# Designing a nanobody against an Enterococcus DUF960 protein

The target was a DUF960 domain-containing protein from Enterococcus, possibly a single domain of it: MAKEEKEMFQNKGQRYVTKGVMDSLPVEFQALCWNLIDQNVQKQLPLDYLQIFEFSTEKGNQKLVHRQEEPEERKEYLISPKLCLKSVSQKIWVIDSGEYQTMLLPEEY

The starting nanobody, numbered sequentially along the chain like the target, was: QVQLVESGGRLVQTGGSLRLSCAASGDILSILLMGWFRQAPGKEREFVAAILRWGGVTYYADSVAGRFTISRDNAKNTVALQMNSLKPEDTAIYYCAAGTATELVGHFDYWGQGTQVTVSS

Backbone model:
């Protein structure tokens, strides 16, 4: 019998972004991170309270790794130049604290 | 699978306006990105505009920026392209496209049949 899992990231109306993220990550990449989380919520996938996003540049291509620890999941994406106005290398966390969700830099935790 | 049906293409005069619409059906929950491409005779298909599923974030080719506006209605599963200040070089078959969040973000996996836009002098 499958164990009931707590539903993460349900309350889209209480989402916050730190000043550190606002200063370092373009708005379009912030939106992409939220969209990827919401896609997984809509697919009813089990989500960890901590969502990790790692932006990097490889051979002139914008890469994004989206991962979580429990259950362990990792997906790599190449981002089309059509969607990439500015290259970034940046690690971002998104945390569901129950009442609200926050996008932040790991050093801000 | 996702099916896309465009509408609204027609003949307009230079300086005119036209609104294209695209309806999505099928496995619409898998769609992250919707957009428009166009292809003029003898030319390669080119990107026009795209919009993310949530948040209203849009992308435009330089050639249409400021003249075209993409919008999305998630309740109706439609995307629209408002084209203003049309020029003869905007003449093309316009294709609706959709992409999922797989290994290539911004890769479009699904395509409509196309709708002809013709801009006369």
């Amino acid at each position: 019998m499958a164990k009931e899992e707590k539903e993460m990231f349900q309350n889209k109306g209480q989402r916050y972004v730190t000043k550190g993220v606002m200063d370092s990550l373009p708005v379009e990449f912030q939106a992409l991170c939220w969209n990827l989380i919401d896609q997984n919520v809509q697919k009813q996938l089990p989500l960890d309270y901590l969502q990790i996003f790692e932006f990097s540049t490889e051979k002139g291509n914008q890469k994004l790794v989206h991962r979580q620890e429990e259950p362990e999941e990792r997906k790599e994406y190449l981002i089309s130049p059509k969607l990439c106005l500015k290259s970034v290398s940046q690690k971002i966390w998104v945390i569901d604290s129950g009442e609200y969700q926050t996008m932040l830099l790991p050093e801000e935790y | 699978q996702v099916q896309l049906v465009e509408s609204g293409g027609r003949l307009v005069q230079t300086g005119g306006s036209l609104r294209l619409s695209c309806a999505a059906s099928g496995d619409i929950l898998s769609i992250l990105l919707m957009g428009w491409f166009r292809q003029a005779p003898g030319k390669e298909r080119e990107f026009v505009a795209a919009i993310l599923r949530w948040g209203g974030v849009t992308y435009y080719a330089d050639s249409v920026a400021g003249r075209f506006t993409i919008s999305r209605d998630n309740a109706k599963n439609t995307v629209a392209l408002q084209m203003n200040s049309l020029k003869p070089e905007d003449t093309a078959i316009y294709y609706c496209a959709a992409g999922t969040a797989t290994e290539l973000v911004g890769h479009f996996d699904y395509w409509g049949q196309g709708t002809q836009v013709t801009v006369s002098s």

All structures here were computed, and every statement about binding is a prediction from a modelled interface, not a measurement.

## Step 1: Ser30 to Asp and Ala101 to Val

For the variant with Ser30 to Asp and Ala101 to Val, predicted binding deteriorated. In CDR1, Ser30 had grazed the target's Gln39, and Asp grazed both Gln39 and Lys43. In CDR3, Val pressed against the target's Leu36, Gln39 and Tyr77, where Ala had only brushed Leu36 and Tyr77. The added contact did not explain the loss, and neither change could be blamed alone. The starting sequence remained the working design.

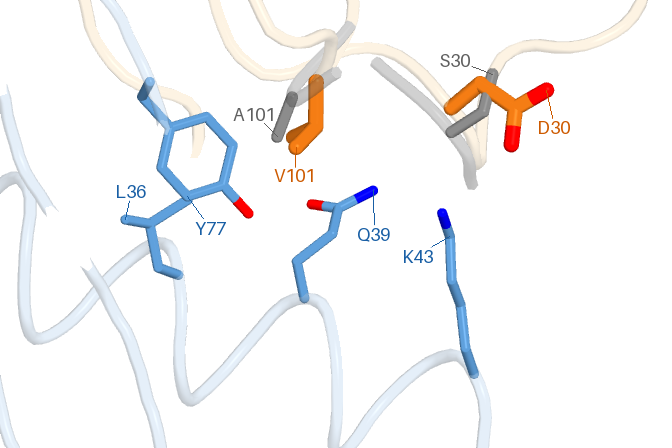
Ser30 to Asp and Ala101 to Val near the target's Leu36, Gln39, Lys43 and Tyr77, with old side chains gray, new ones orange and target residues blue. Throughout, dashed lines are the polar contacts of just the one model drawn; the discussion ignores those that don't recur across predictions.

## Step 2: Val105 to Gly

When Val105 to Gly was introduced, predicted binding weakened sharply. This CDR3 valine had rested against the target's Leu32, Tyr77 and Ile79, while its backbone hydrogen-bonded to the backbone of Leu78 and Ser80. The glycine variant could not be placed reliably and was dropped. Removing the side chain probably both emptied a hydrophobic site and loosened the backbone that made those bonds.

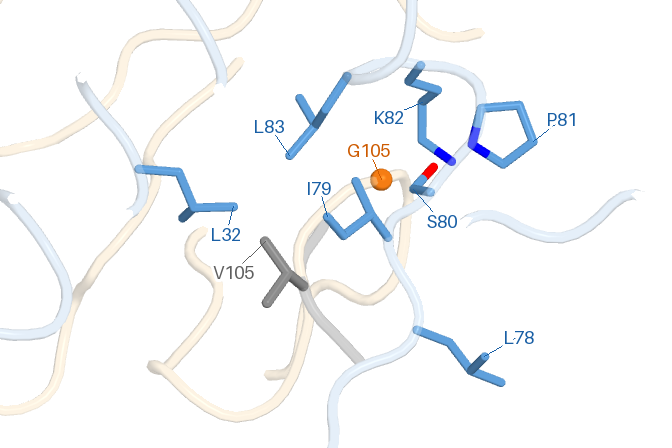
Val105 to Gly, laid onto the earlier design's pose, with the target's Leu32 and Leu78 through Leu83.

## Step 3: Leu52 to Tyr and Ala101 to Leu

Leu52 to Tyr with Ala101 to Leu seemed to hurt badly in the model. Leu52, in CDR2, had lain against the target's helical Ala31 and Asn35, and Ala101 had sat at the edge of its Leu36 and Tyr77. Both replacements added bulk, so crowding was plausible, but the modelled complex was too uncertain to show where. Neither was kept.

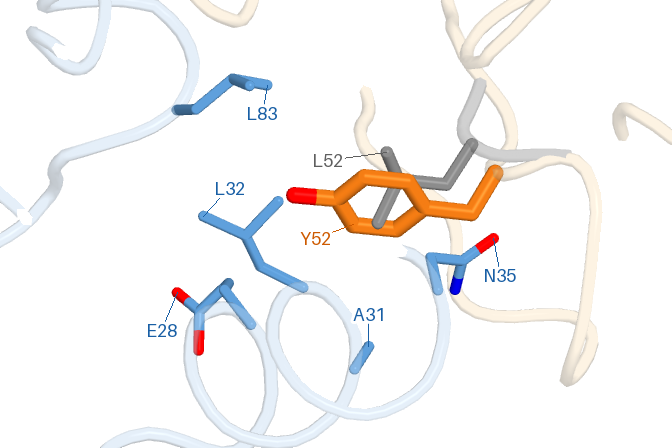
Leu52 to Tyr among the target's Glu28, Ala31, Leu32, Asn35 and Leu83.

## Step 4: Tyr59 to Glu and Ala101 to Met

Per the model, binding after Tyr59 to Glu and Ala101 to Met fell far below that of the working design. The ring of Tyr59, in CDR2, had covered the target's Glu28 and Leu83. Glutamate would remove that cover and bring a like charge near Glu28, while Met might crowd position 101. No dependable arrangement emerged to test either idea, and both changes were discarded.

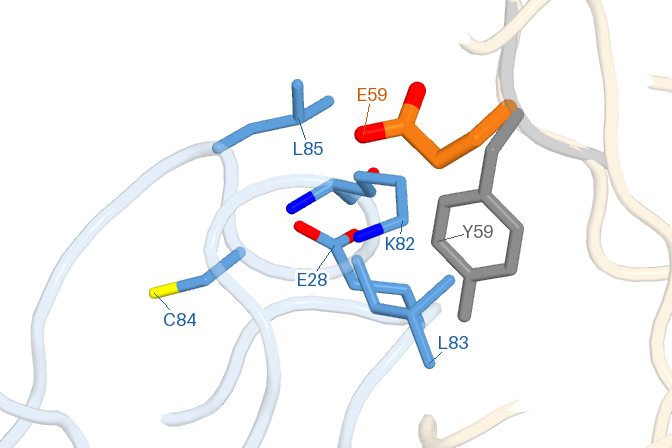
Tyr59 to Glu, laid onto the earlier design's pose, near the target's Glu28, Lys82 and Leu83.

## Step 5: Thr102 to Phe and Glu103 to Phe

As for Thr102 to Phe with Glu103 to Phe, predicted binding got much worse. Thr102 had skimmed the target's Glu76 and Tyr77, and Glu103 had shared a backbone hydrogen bond with its Leu78. Adjacent aromatic rings may have disturbed the way CDR3 lay along this strand, although the variant's position was left unresolved. The pair was not carried forward.

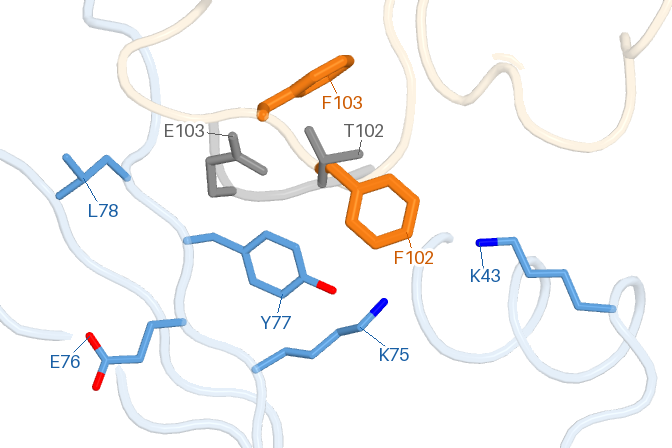
Thr102 to Phe and Glu103 to Phe, laid onto the earlier design's pose, beside the target's Glu76, Tyr77 and Leu78.

## Step 6: Tyr59 to Asn and Ala101 to Arg

Tyr59 to Asn with Ala101 to Arg strongly disfavored binding in the prediction, and neither was kept. The variant had no trustworthy placement. Asn is neutral, so charge repulsion could not explain both results at position 59, whereas losing the ring over the target's Glu28 and Leu83 could. Each of those variants also enlarged Ala101, however, which was an equally available explanation.

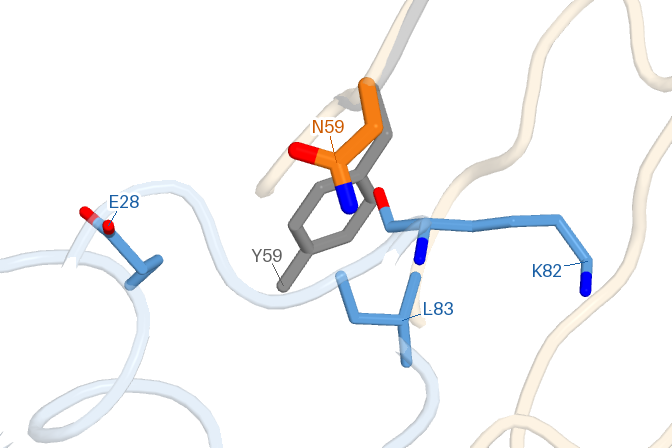
Tyr59 to Asn, laid onto the earlier design's pose, with the target's Glu28, Lys82 and Leu83.

## Step 7: Gly55 to Thr

For the Gly55 to Thr variant, binding probably deteriorated, according to the model. Gly55 had made no consistent contact with the target, and the variant's placement was uncertain, so contacts offered no explanation. Glycine permits backbone angles that threonine resists, and the CDR2 turn beside the binder's Trp54 may have needed them. Glycine stayed.

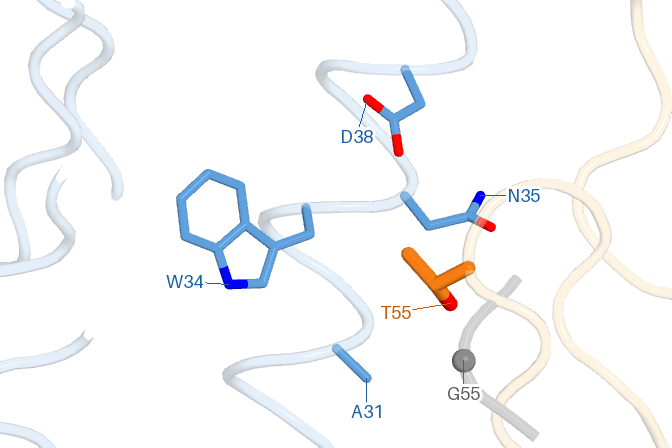
Gly55 to Thr near the target's Ala31, Trp34, Asn35 and Asp38.

## Step 8: Ser30 to Ala

With Ser30 to Ala introduced, binding was expected to stay about the same. Alanine brushed the target's Gln39 just as serine had, suggesting that the hydroxyl contributed little. The working design kept its serine.

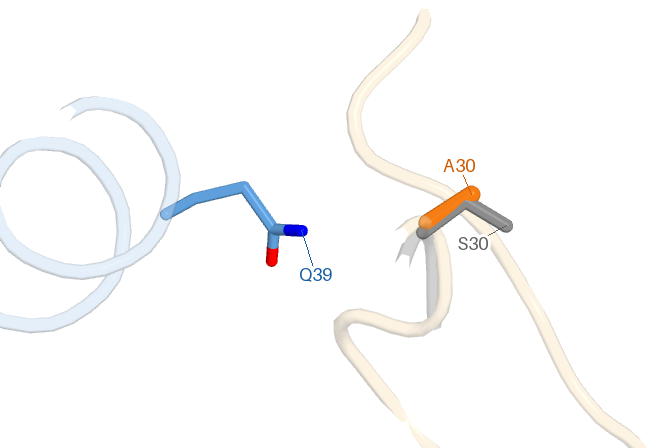
Ser30 to Ala beside the target's Gln39.

## Step 9: Val105 to Ile

The Val105 to Ile change seemed to help greatly in the model. Isoleucine preserved the backbone bonds to the target's Leu78 and Ser80 and the packing against its Leu32 and Tyr77, while trading contact with Ile79 for Leu36. Like valine it is beta-branched and suits an extended backbone, and its extra carbon probably filled the hydrophobic space between the target's helix and strand more completely. That reading also fitted the loss with glycine. This variant became the working design.

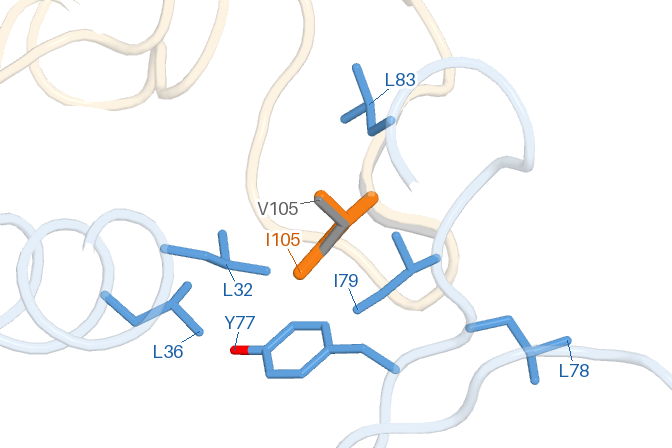
Val105 to Ile among the target's Leu32, Leu36, Tyr77, Leu78, Ile79 and Leu83.

## Step 10: His107 to Glu

Per the model, binding after His107 to Glu moved neither up nor down to any real extent. This CDR3 histidine had no persistent target contact, and glutamate just reached the target's Lys82. The charges were complementary, but so glancing an encounter, probably exposed to water, apparently offered little. His107 was retained.

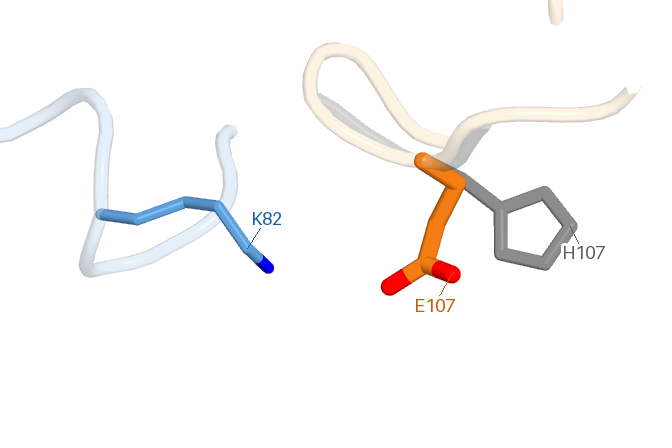
His107 to Glu near the target's Lys82.

## Step 11: Leu52 to Tyr

When it came to Leu52 to Tyr on its own, predicted binding got worse. The ring lay against the target's Ala31, Leu32 and Asn35, but elsewhere the binder's Leu33 lost the target's Leu83, and Ile105 lost the target's Leu36. The larger residue probably propped the surfaces apart at its neighbors' expense. It may therefore have contributed to the loss in step 3, and Leu52 stayed.

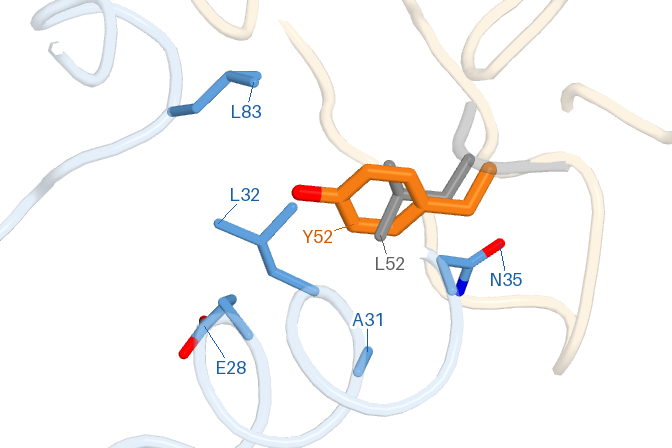
Leu52 to Tyr with the target's Glu28, Ala31, Leu32, Asn35 and Leu83.

## Step 12: Leu32 to Glu and Trp54 to Lys

Leu32 to Glu with Trp54 to Lys heavily disfavored predicted binding. The binder's Leu32, in CDR1, had leaned on the target's Asn35. Trp54 had spread across the target's Asn35, Asp38, Gln39 and Gln42, with a backbone hydrogen bond to Asn35. The model could not settle on a complex. Although that helix face is polar, flexible charged residues were probably poor substitutes for broad nonpolar cover. Both changes were dropped.

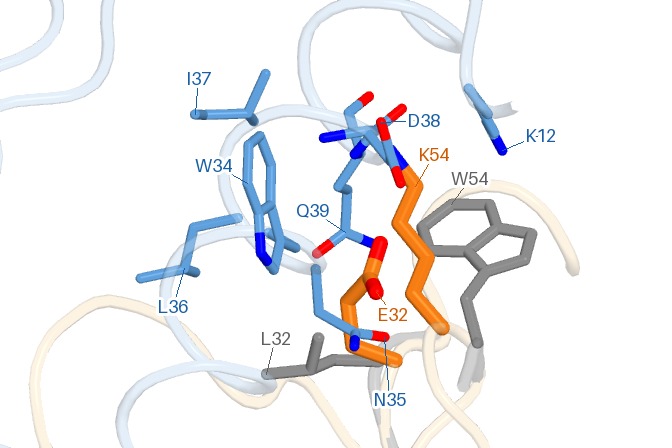
Leu32 to Glu and Trp54 to Lys, laid onto the earlier design's pose, beside the target's Trp34 through Gln39.

## Step 13: Glu103 to Asn

For the Glu103 to Asn variant, predicted binding persisted essentially unchanged. Asparagine made the same backbone hydrogen bond to the target's Leu78, so the main chain seemed to matter here more than the charge. The working design kept Glu103.

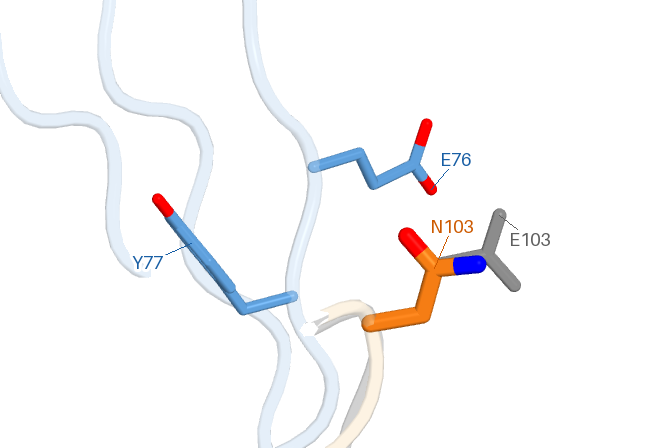
Glu103 to Asn next to the target's Glu76 and Tyr77.

## Step 14: Ser30 to Ala and Leu32 to Asn

Once Ser30 to Ala and Leu32 to Asn were introduced, predicted binding weakened severely. In the working design, Ser30 now had a backbone hydrogen bond to the target's Gln39, which alanine could in principle also make. The variant's own contacts were unreliable. Since Ser30 to Ala had been harmless in the starting design, the likelier cause was replacing the leucine against the target's Asn35 with a polar residue. Neither change was kept.

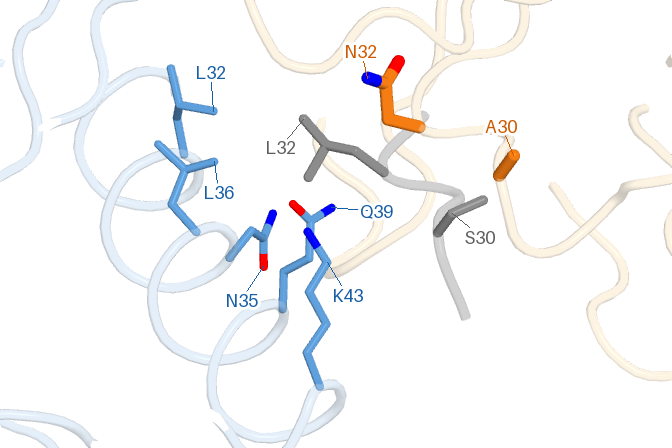
Ser30 to Ala and Leu32 to Asn near the target's Leu32, Asn35, Leu36, Gln39 and Lys43.

## Step 15: Val57 to Ile and Leu104 to Arg

Val57 to Ile with Leu104 to Arg seemed to help in the prediction. In CDR2, Ile57 met the target's Glu28 and Ala31 as valine had, perhaps more snugly. In CDR3, Arg104 only skimmed the target's Leu78, against which leucine had packed. The contacts did not clearly explain the gain, and neither change was tested alone. Both entered the working design.

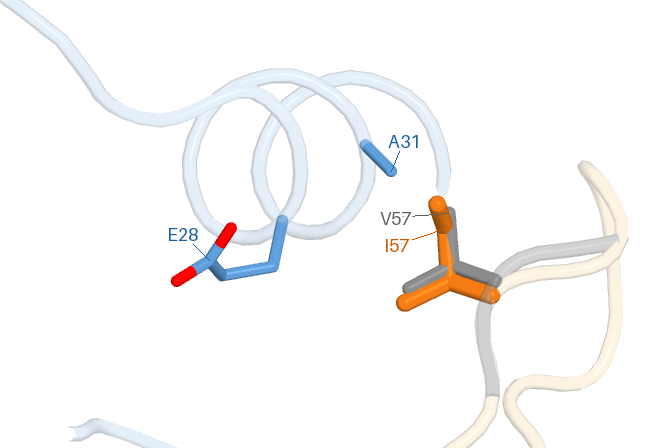
Val57 to Ile against the target's Glu28 and Ala31.

## Step 16: Arg104 to Asp

Per the model, binding after Arg104 to Asp stayed about level with the working design. Aspartate grazed the target's Leu78 much as arginine had. Tolerance of a charge reversal suggested that the previous gain had not depended on a positive charge here. Arg104 remained.

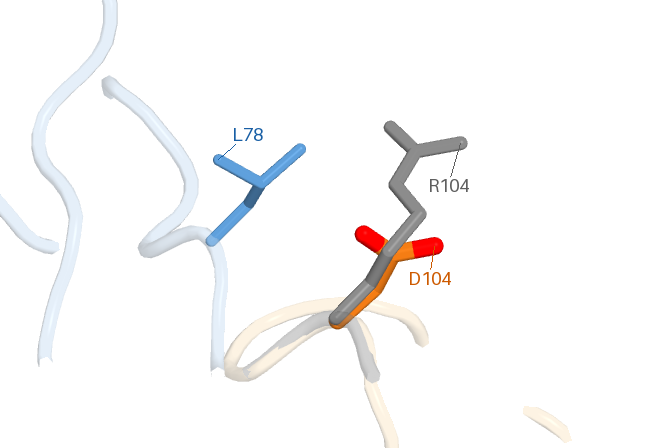
Arg104 to Asp beside the target's Leu78.

## Step 17: Leu32 to Met and Phe108 to Trp

In the case of Leu32 to Met with Phe108 to Trp, predicted binding got far worse. The binder's Leu32 had rested on the target's Asn35, while Phe108, in CDR3, had made only marginal contact with its Lys82. No credible complex resulted. Methionine is nonpolar, so polarity could not explain every loss involving position 32. Leucine's shape may have mattered, or the larger Trp108 may have displaced CDR3. Both changes were set aside.

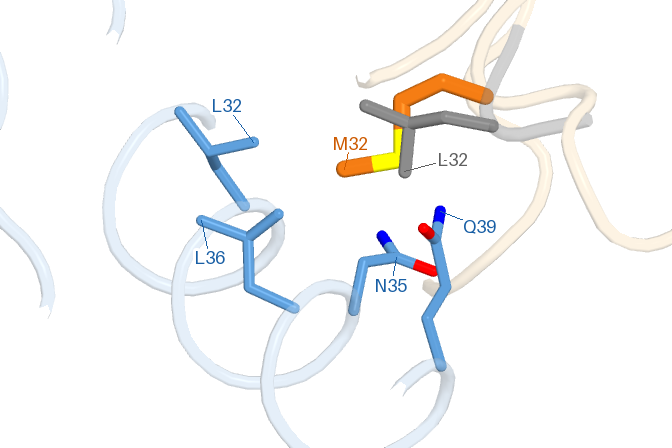
Leu32 to Met near the target's Leu32, Asn35, Leu36 and Gln39.

## Step 18: Leu52 to Gln

Leu52 to Gln strongly disfavored binding in the model and was not kept. Leucine had nestled against the target's Ala31, Leu32 and Asn35, whereas glutamine hydrogen-bonded to Asn35 and the backbone of Glu28. The binder's Leu32 gained contact with the target's Leu32, but Trp54 lost its packing against Asp38 and Gln39. The new bonds apparently did not repay the lost packing. As with tyrosine, replacing this leucine unsettled other parts of the interface.

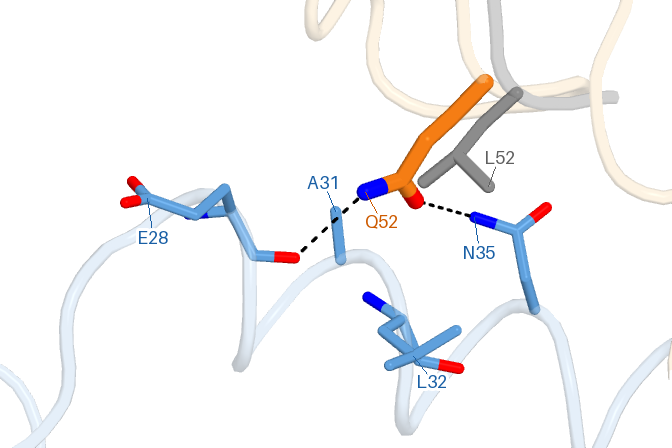
Leu52 to Gln with the target's Glu28, Ala31, Leu32 and Asn35.

## The final design and what the target wants

The best design came from step 15 and carried Val57 to Ile, Leu104 to Arg and Val105 to Ile. Its interface was confidently modelled, and its predicted binding was far better than at the start.

Its sequence was: QVQLVESGGRLVQTGGSLRLSCAASGDILSILLMGWFRQAPGKEREFVAAILRWGGITYYADSVAGRFTISRDNAKNTVALQMNSLKPEDTAIYYCAAGTATERIGHFDYWGQGTQVTVSS

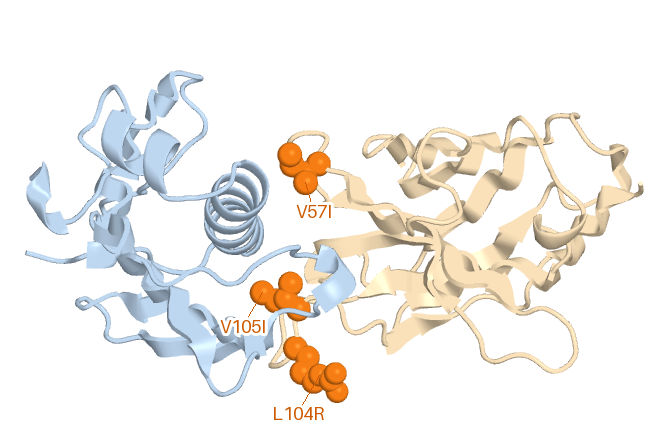
The whole final complex, with the target pale blue, the binder pale orange and side chains that differ from the start as orange spheres.

The predictions favored a binder that gripped the target's helix and neighboring strand together. The clearest preference was for a branched hydrophobic side chain at 105, with Ile better than Val, reaching the target's Leu32, Leu36 and Tyr77. Backbone bonds from binder residues 103 and 105 to the target's Leu78 and Ser80 held CDR3 alongside.

On the helix, the predictions favored a compact aliphatic residue at 52, with Leu preferred to Tyr or Gln. The binder's Leu32, Trp54, Ile57 and Tyr59 supplied further cover, though the evidence for each came from paired changes. The backbone of binder residues 29 to 31 bonded to the target's Gln39, Arg53 bonded to its Gln42, and framework Phe37 and Phe47 lay against its Lys82. Binder positions 30, 103, 104 and 107 tolerated the single changes tried.

The predictions argued against stripping the side chain from 105, putting bulk or polarity at 52, and replacing Gly55 with Thr. Enlarging Ala101 or putting aromatic rings at both 102 and 103 also looked risky, though no such change was isolated. Overall, they favored close nonpolar fit around the existing backbone bonds over added charges or new side-chain hydrogen bonds.